# Fitting a minibinder to a bacterial acyltransferase

The surface this binder covers lies near the N-terminus of a bacterial acyltransferase, along a helix that mixes hydrophobic side chains with positively charged ones. The binder is a 68-residue miniprotein with three helices. All structures and outcomes here are computed, not measured, and real binding may differ.

Target sequence: MIKLIDKIRRAIIQFKMVSIRNGWKKAEFLKKKNIFHHIGEHSFYQSTYLPAEPFLVSIGNNVAISAGVRLITHSAAHVIFDKEDNTNEYICRHGKVEIGNNVYIGADVIINMGITIGNNVIIAAGAIVTHDIPDNSVVAGVPAKIIGTYTDTKKKHKEYSKKYNEAGLYEPCTVREMTEKFPIEFND

Starting binder: SLDFRQFPDLFDETQELARRLGSKREAKRVLRDMFVQGLREGADPDEAEENARALAEFVAFLDWALAQ

Modelled complex:
């Protein structure tokens, strides 16, 4: 009965990971129910995937976790070694995932177990992170490699935003509002 | 609407709880109570609406799973 109740608790959390559609509210749920080791203020969690060991995940302040992101906390590769040698002595590997402050993690990123991500980091969509990421980095690819700095990307984004700000557009505003002011042309 | 087939673990545990309790009604009550305990008390109006929607979806899942 106790083991069944624990399985039910996890399965209910998995249901909530899908049913809470607003990423800001989902991050608040994760924080208030102490699902992770830590999740900080002003964080956003859009992914529906619950890590296998949520207590091994630490997320700082102002972190955006996009849709489809997977945080890996263990590997069950040991099961094939047990079968090969007809034993039960091989043990599951596990590791924490640590994420600092001011981090954007793009859609469908995979972060391997044992990884530390620093502060002021942008991870492009679809990347697979296999090594620690230092502060002030932009990374992309499979495996993820440093392609720039957070500082430079932030500066470029401020320049990009200027024409919208000069037209009176500031957050919160919609892409529809932006494209009404500055239409996107398609080649017809 | 949610695709209930995307929750195979919850489905299995729901059926196992009903089997162990010998009552689908009691299993539904226990699971509903566990879900409600996870909801935020004193939520603002937007959270309260989302909580009501989430609970309704969960109850619909339970009705579907226990009917199988």
């Amino acid at each position: 009965m106790i083991k069944l109740i624990d399985k039910i608790r996890r399965a209910i959390i998995q249901f909530k990971m899908v049913s809470i559609r607003n990423g800001w509210k989902k991050a608040e749920f994760l924080k208030k129910k102490n699902i992770f080791h830590h999740i900080g203020e002003h964080s956003f969690y859009q992914s529906t995937y619950l890590p296998a060991e949520p207590f091994l995940v630490s997320i700082g302040n102002n972190v955006a976790i996009s849709a489809g992101v997977r945080l890996i906390t263990h590997s069950a590769a040991h099961v094939i070694f047990d079968k090969e040698d007809n034993t039960n002595e091989y043990i599951c590997r596990h590791g924490k995932v640590e994420i600092g402050n001011n981090v954007y993690i793009g859609a469908d990123v995979i972060i391997n177990m044992g990884i530390t991500i620093g502060n002021n980091v942008i991870i492009a969509a679809g990347a697979i992170v296999t090594h620690d990421i230092p502060d002030n980095s932009v990374v992309a690819g499979v495996p993820a490699k440093i392609i720039g700095t957070y500082t430079d990307t932030k500066k470029k984004h401020k320049e990009y935003s200027k024409k919208y700000n000069e037209a009176g557009l500031y957050e919160p505003c919609t892409v529809r509002e932006m494209t009404e002011k500055f239409p996107i042309e398609f080649n017809d | 609407s949610l695709d209930f087939r995307q929750f195979p673990d919850l489905f299995d545990e729901t059926q196992e709880l009903a089997r162990r309790l010998g009552s689908k009604r009691e299993a539904k009550r226990v699971l509903r109570d566990m879900f409600v305990q996870g909801l935020r008390e004193g939520a603002d109006p937007d959270e309260a609406e989302e909580n009501a929607r989430a609970l309704a979806e969960f109850v619909a899942f339970l009705d579907w799973a226990l009917a199988q």

In the starting model, binder L2 and E57 rest against target F15, F7 against target Q14, and L10 against target A11. Binder E13 meets target L4 and K7, M34 meets target I5 and I8, and F35 meets target I12. Each mutant makes one change to the current lead, the best binder so far, and is compared with it.

## 1. D46K

Q: Binder D46, in helix 3, has no consistent contact with the target. True or false: D46K is predicted to bind less tightly than the starting design.

A: True, and by a wide margin. The mutant cannot be placed reliably on the target. Reversing the charge may be unfavorable near target K25, though no contact confirms this.

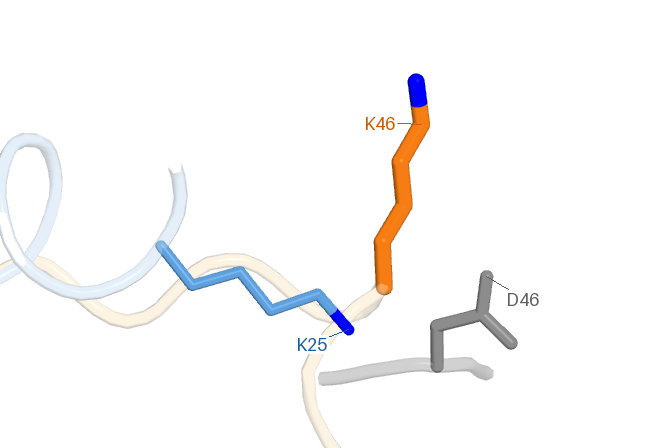
D46K is overlaid on the earlier pose near target K25, with the old side chain gray, the new one orange and target residues blue. Throughout, dashed lines are the polar contacts of just the one model drawn; the text follows the consensus of the predictions, so the two can differ.

## 2. R20D

Q: Binder R20, in helix 1, has no regular partner on the target. Should R20D be considered a gain-of-binding mutant?

A: No, it is predicted to lose binding. Its position on the target becomes uncertain. A short, charged aspartate may be a poor neighbor for the hydrophobic target residues M1 and L4.

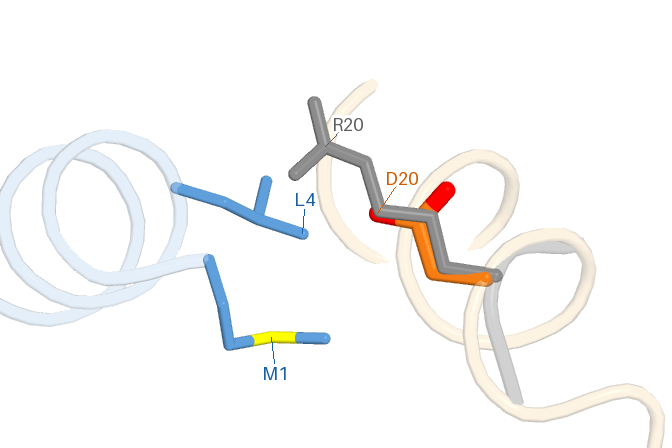
R20D is overlaid on the earlier pose, with target M1 and L4.

## 3. D46W

Q: D46W puts a large aromatic ring in place of the binder's non-contacting aspartate in helix 3. Would it be preferred over the current lead for engaging the target?

A: No, the lead is expected to bind better. No dependable binding arrangement emerges. Like lysine, tryptophan removes a negative charge, which may be their shared drawback.

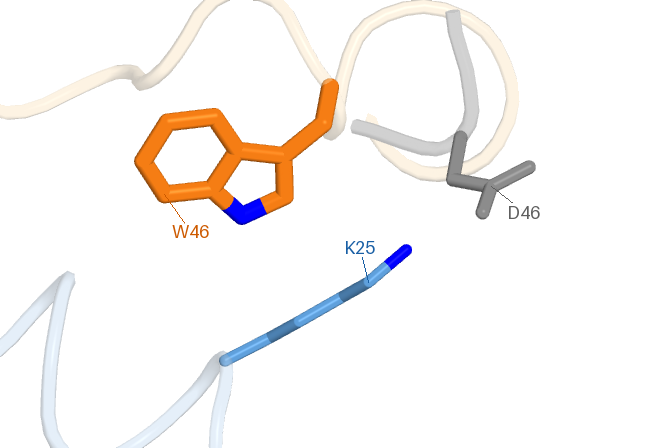
D46W is overlaid on the earlier pose, with target K25.

## 4. R40Y

Q: Binder R40, in helix 2, makes no lasting contact with the target. Would the binder bind better or worse after R40Y?

A: Worse, according to the prediction. The mutant's placement is doubtful, and the contacts offer no explanation.

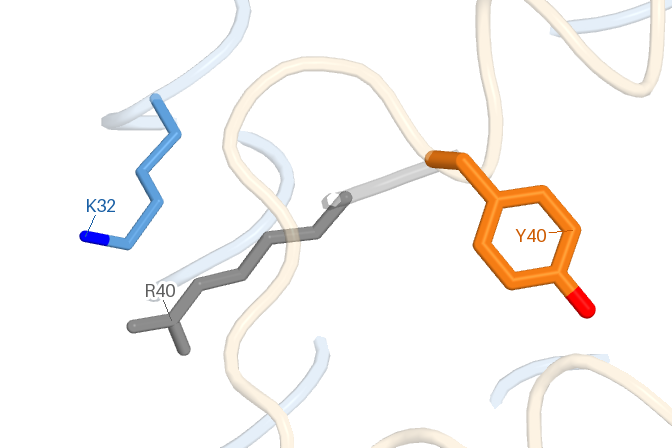
R40Y is overlaid on the earlier pose, with target K32.

## 5. D46Y

Q: D46Y swaps the same non-contacting binder aspartate for tyrosine. Which direction does the predicted affinity move?

A: Downward. Again there is no trustworthy model of the complex. Lysine, tryptophan and tyrosine are all larger than aspartate and lack its negative charge, so size or charge could be responsible.

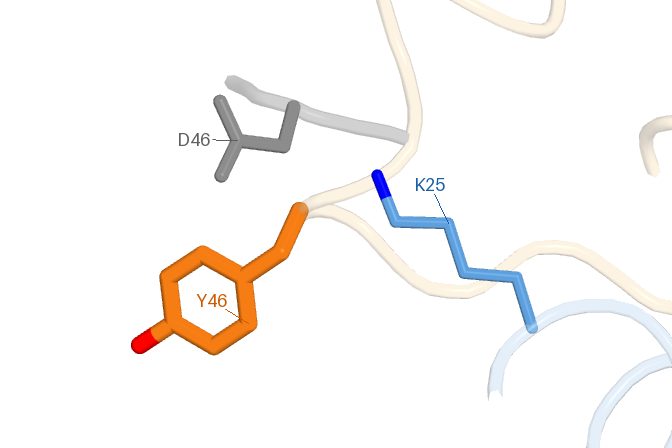
D46Y is overlaid on the earlier pose, with target K25.

## 6. E13A

Q: Binder E13, in helix 1, lies against target L4 and K7. True or false: E13A is predicted to bind less tightly than the current lead.

A: False; it is predicted to bind much more tightly and becomes the current lead. A13 touches target I8. Binder R53 gains a hydrogen bond to the backbone of target S19, while binder F35 leaves target I12.

Glutamate beside a lysine looks attractive, but this one is also pressed against a leucine. Alanine probably lets the helix settle onto the hydrophobic surface without burying a charge.

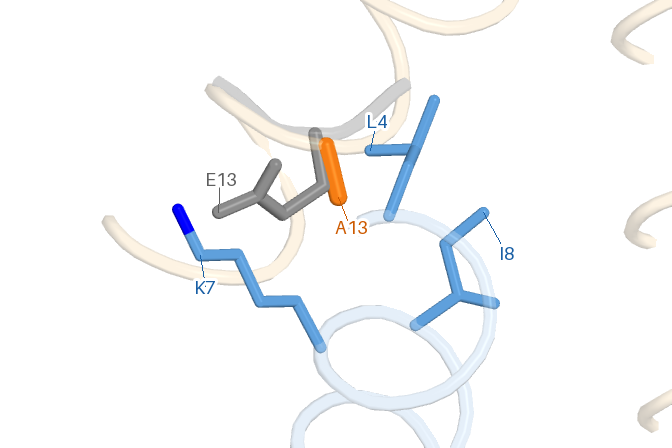
E13A is shown with target L4, K7 and I8.

## 7. D33E

Q: Binder D33, in helix 2, has no steady partner on the target. Should D33E be considered a gain-of-binding mutant?

A: No, the predicted effect is neutral, and the lead stays. E33 also remains clear of the target. A slightly longer side chain with the same charge probably matters little this far from the interface.

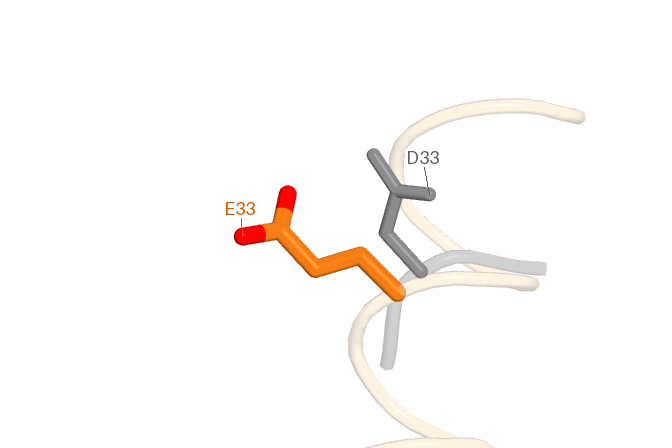
D33E is shown, with no target residue near enough to draw.

## 8. F35A

Q: Binder F35, in helix 2, now sits against target F15 and K16, and its backbone hydrogen-bonds to that lysine. Would F35A be preferred over the current lead?

A: No, the lead is expected to bind far better. The binder shifts, and A35 touches target I12 instead. Binder F7 moves from target V18 to Q14, and binder E16 and L17 lose target L4 and I8, respectively. New contacts from binder M34 to target I5 and binder L39 to target I12 do not compensate. The ring likely braces the whole arrangement in a way a methyl group cannot.

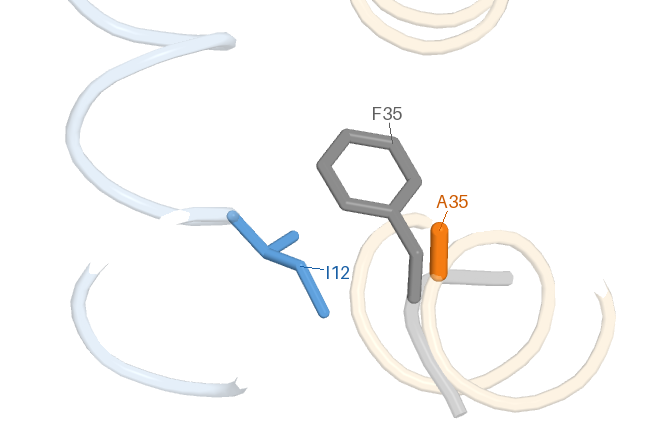
F35A is shown with target I12, with the old binder overlaid on the new pose.

## 9. F7M

Q: Binder F7, in the loop before helix 1, rests on target F15 and V18. Would the binder bind better or worse after F7M?

A: Much worse, in the prediction. M7 keeps the same partners, but binder F35 loses its backbone hydrogen bond to target K16. Binder L2, F35 and E50 pick up target S19, I12 and K25, respectively. A flexible methionine may fill the site less well than a flat, rigid ring.

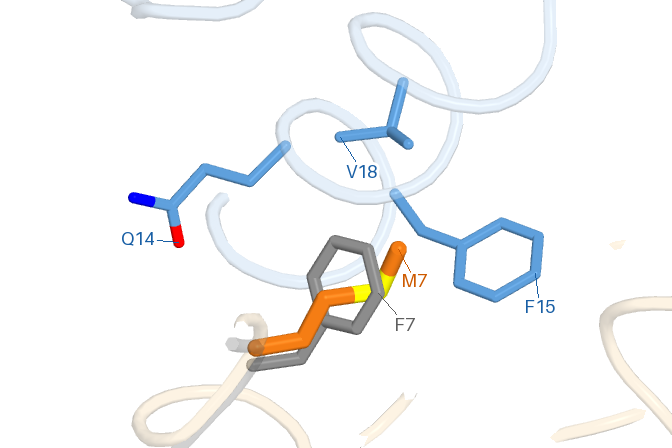
F7M is shown with target Q14, F15 and V18.

## 10. R20L

Q: In the current lead, binder R20 leans on target M1 and L4. Which direction does the predicted affinity move with R20L?

A: It stays about level, so the lead is kept. L20 retains only target M1. Binder E16 gains a salt bridge to target K7, and binder L2 loses target V18. Leucine can plausibly stand in for arginine's hydrocarbon stem, which aspartate largely lacks.

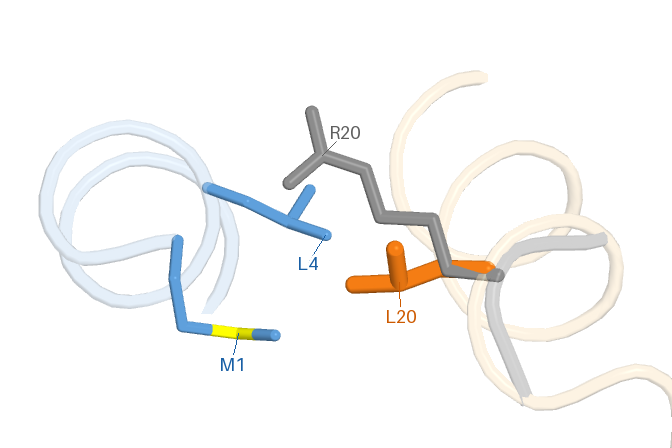
R20L is shown with target M1 and L4.

## 11. F7Y

Q: F7Y adds a hydroxyl to the binder ring that touches target F15 and V18. True or false: this mutant is predicted to bind less tightly than the current lead.

A: True, far less tightly. Y7 touches the same residues, so the contacts do not explain the drop. The site may have no room or polar partner for the hydroxyl. Together with methionine, this suggests that exact shape matters here.

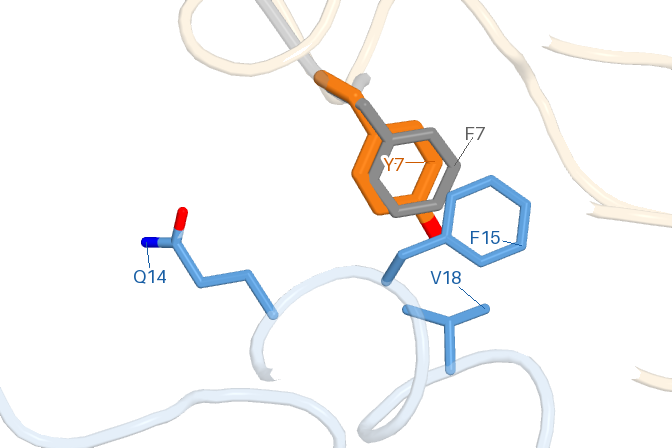
F7Y is shown with target Q14, F15 and V18.

## 12. G38F

Q: Binder G38, in helix 2, only grazes target K16 and K33. Should G38F be considered a gain-of-binding mutant?

A: Yes, it is predicted to gain binding, and the current lead now carries E13A and G38F. The ring nestles among target I12, I13, K16, F29 and K33, and the backbone of F38 hydrogen-bonds to target K33. It appears to fill a hollow, lined by hydrophobic residues and lysine stems, that glycine leaves empty.

Binder L2, F35 and L39 also gain target S19, I12 and K16, respectively. In exchange, binder L17 loses target I8, binder M34 loses target I12, and the F35 backbone gives up its bond to target K16.

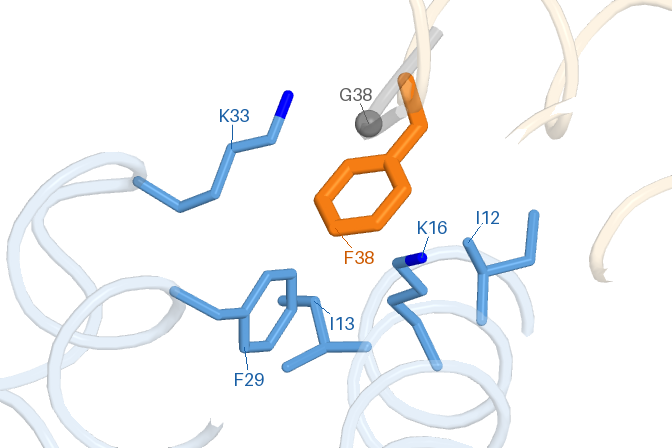
G38F is shown with target I12, I13, K16, F29 and K33.

## 13. N51D

Q: Binder N51, in helix 3, hydrogen-bonds to target K16. Would N51D be preferred over the current lead?

A: No; neither is expected to bind better, and the lead stands. Despite its negative charge, D51 forms no lasting link to the lysine. Binder F38 trades target K16 for R9, binder E41 forms a salt bridge with that arginine, and the backbone of binder L39 hydrogen-bonds to target K33. These gains may offset the losses.

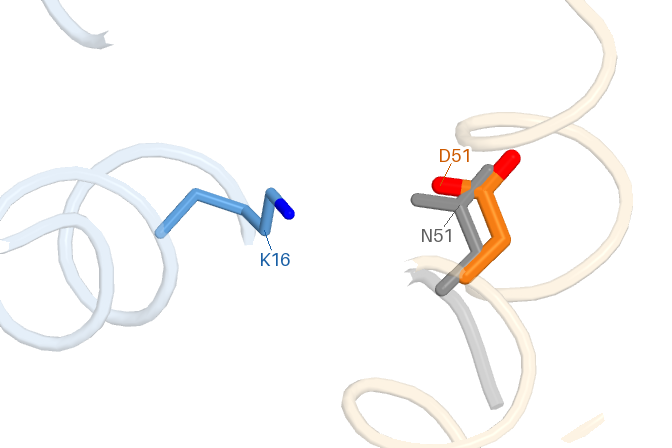
N51D is shown with target K16.

## 14. F7Q

Q: F7Q puts a polar amide where the binder's phenylalanine meets target F15 and V18. Would the binder bind better or worse?

A: Worse, the prediction says. Q7 keeps both partners and adds a hydrogen bond to the backbone of target F15. Binder L2, R20 and F38 lose target V18, M1 and K16, respectively, while other contacts form, including a salt bridge from binder E16 to target K7. The new bonds apparently cannot replace phenylalanine's nonpolar fit.

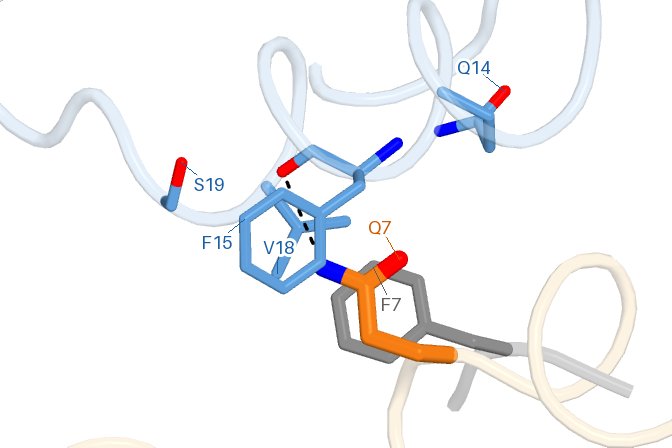
F7Q is shown with target Q14, F15, V18 and S19.

## 15. E47D

Q: Binder E47, in helix 3, forms a salt bridge with target K32. Which direction does the predicted affinity move with E47D?

A: It hardly moves, and the lead is unchanged. D47 keeps the salt bridge, probably because the flexible lysine can reach either acid.

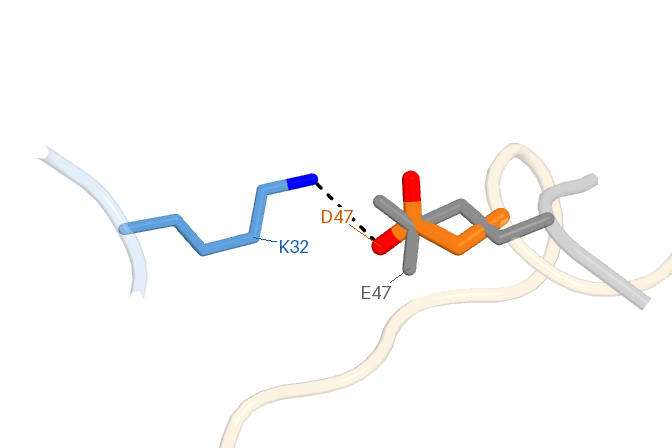
E47D is shown with target K32.

## 16. R20L

Q: Binder R20 still touches target M1 and L4 in the lead containing G38F. True or false: in this background, R20L is predicted to bind less tightly.

A: False; predicted binding is roughly equal, and R20 stays. Again L20 keeps only target M1, and binder E16 pairs with target K7. The backbone of binder G42 also hydrogen-bonds to target K32. Arginine's positive charge seems dispensable here.

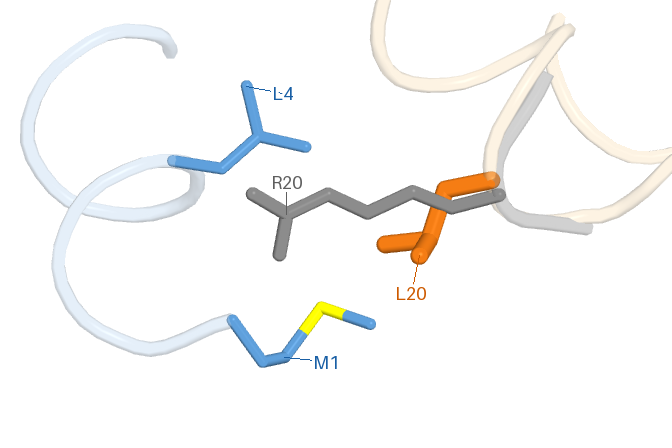
R20L is shown with target M1 and L4.

## 17. D44S

Q: Binder D44, in the loop before helix 3, forms a salt bridge with target K32. Should D44S be considered a gain-of-binding mutant?

A: No, predicted binding is about the same, and the change is not kept. S44 hydrogen-bonds to the same lysine. A neutral polar partner may suffice, perhaps because binder E47 still supplies a negative charge nearby.

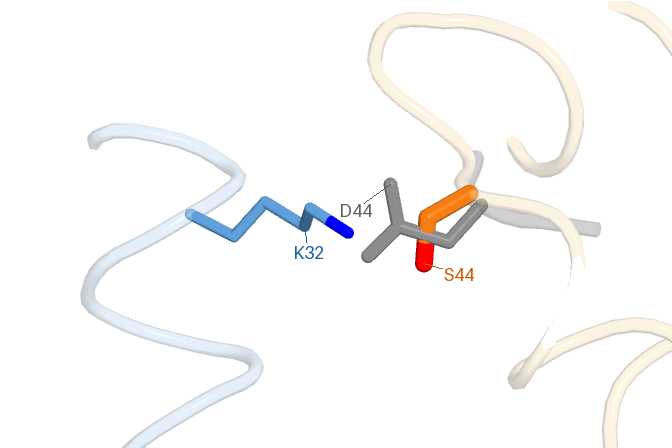
D44S is shown with target K32.

## What this target wants from a binder

The best design carries E13A and G38F. It is predicted to bind far better than the starting design, with a confidently modelled interface.

Final binder: SLDFRQFPDLFDATQELARRLGSKREAKRVLRDMFVQFLREGADPDEAEENARALAEFVAFLDWALAQ

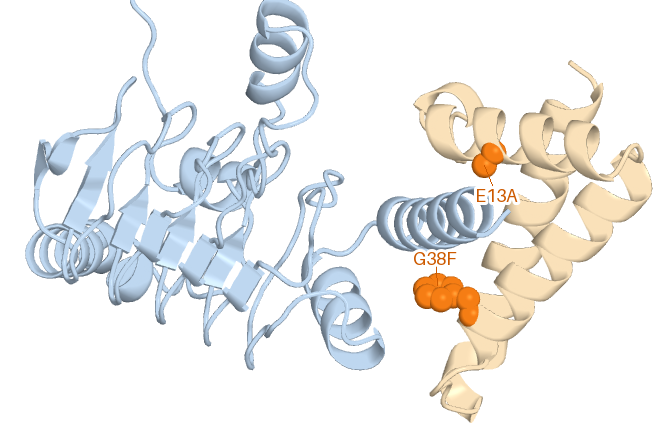
The whole final complex shows the target in pale blue, the binder in pale orange and the changed side chains as orange spheres.

The predictions favor close nonpolar coverage of the target's N-terminal helix. At the binder's position 7, phenylalanine suits target F15 and V18 better than methionine, tyrosine or glutamine. Binder F35 covers target I12 and F15, and binder F38 fills the space bounded by target I12, I13, K16, F29 and K33. At binder position 13, near target L4 and I8, a small alanine is strongly favored over glutamate. Binder L2, L10, L17, L31, M34, F58 and F61 extend this hydrophobic face, though they are not tested individually.

The edges are more forgiving in the models. Target K32 accepts either acid at binder position 47 and aspartate or serine at 44. The hydrogen bond from binder N51 to target K16 appears expendable, and binder position 20 takes arginine or leucine.

The predictions argue against trimming binder F35 to alanine or replacing binder F7, even when the substitute keeps the same neighbors. In the starting design they also disfavor aspartate at binder position 20, tyrosine at 40, and lysine, tryptophan or tyrosine at 46, so a residue without steady target contact is not automatically free to change.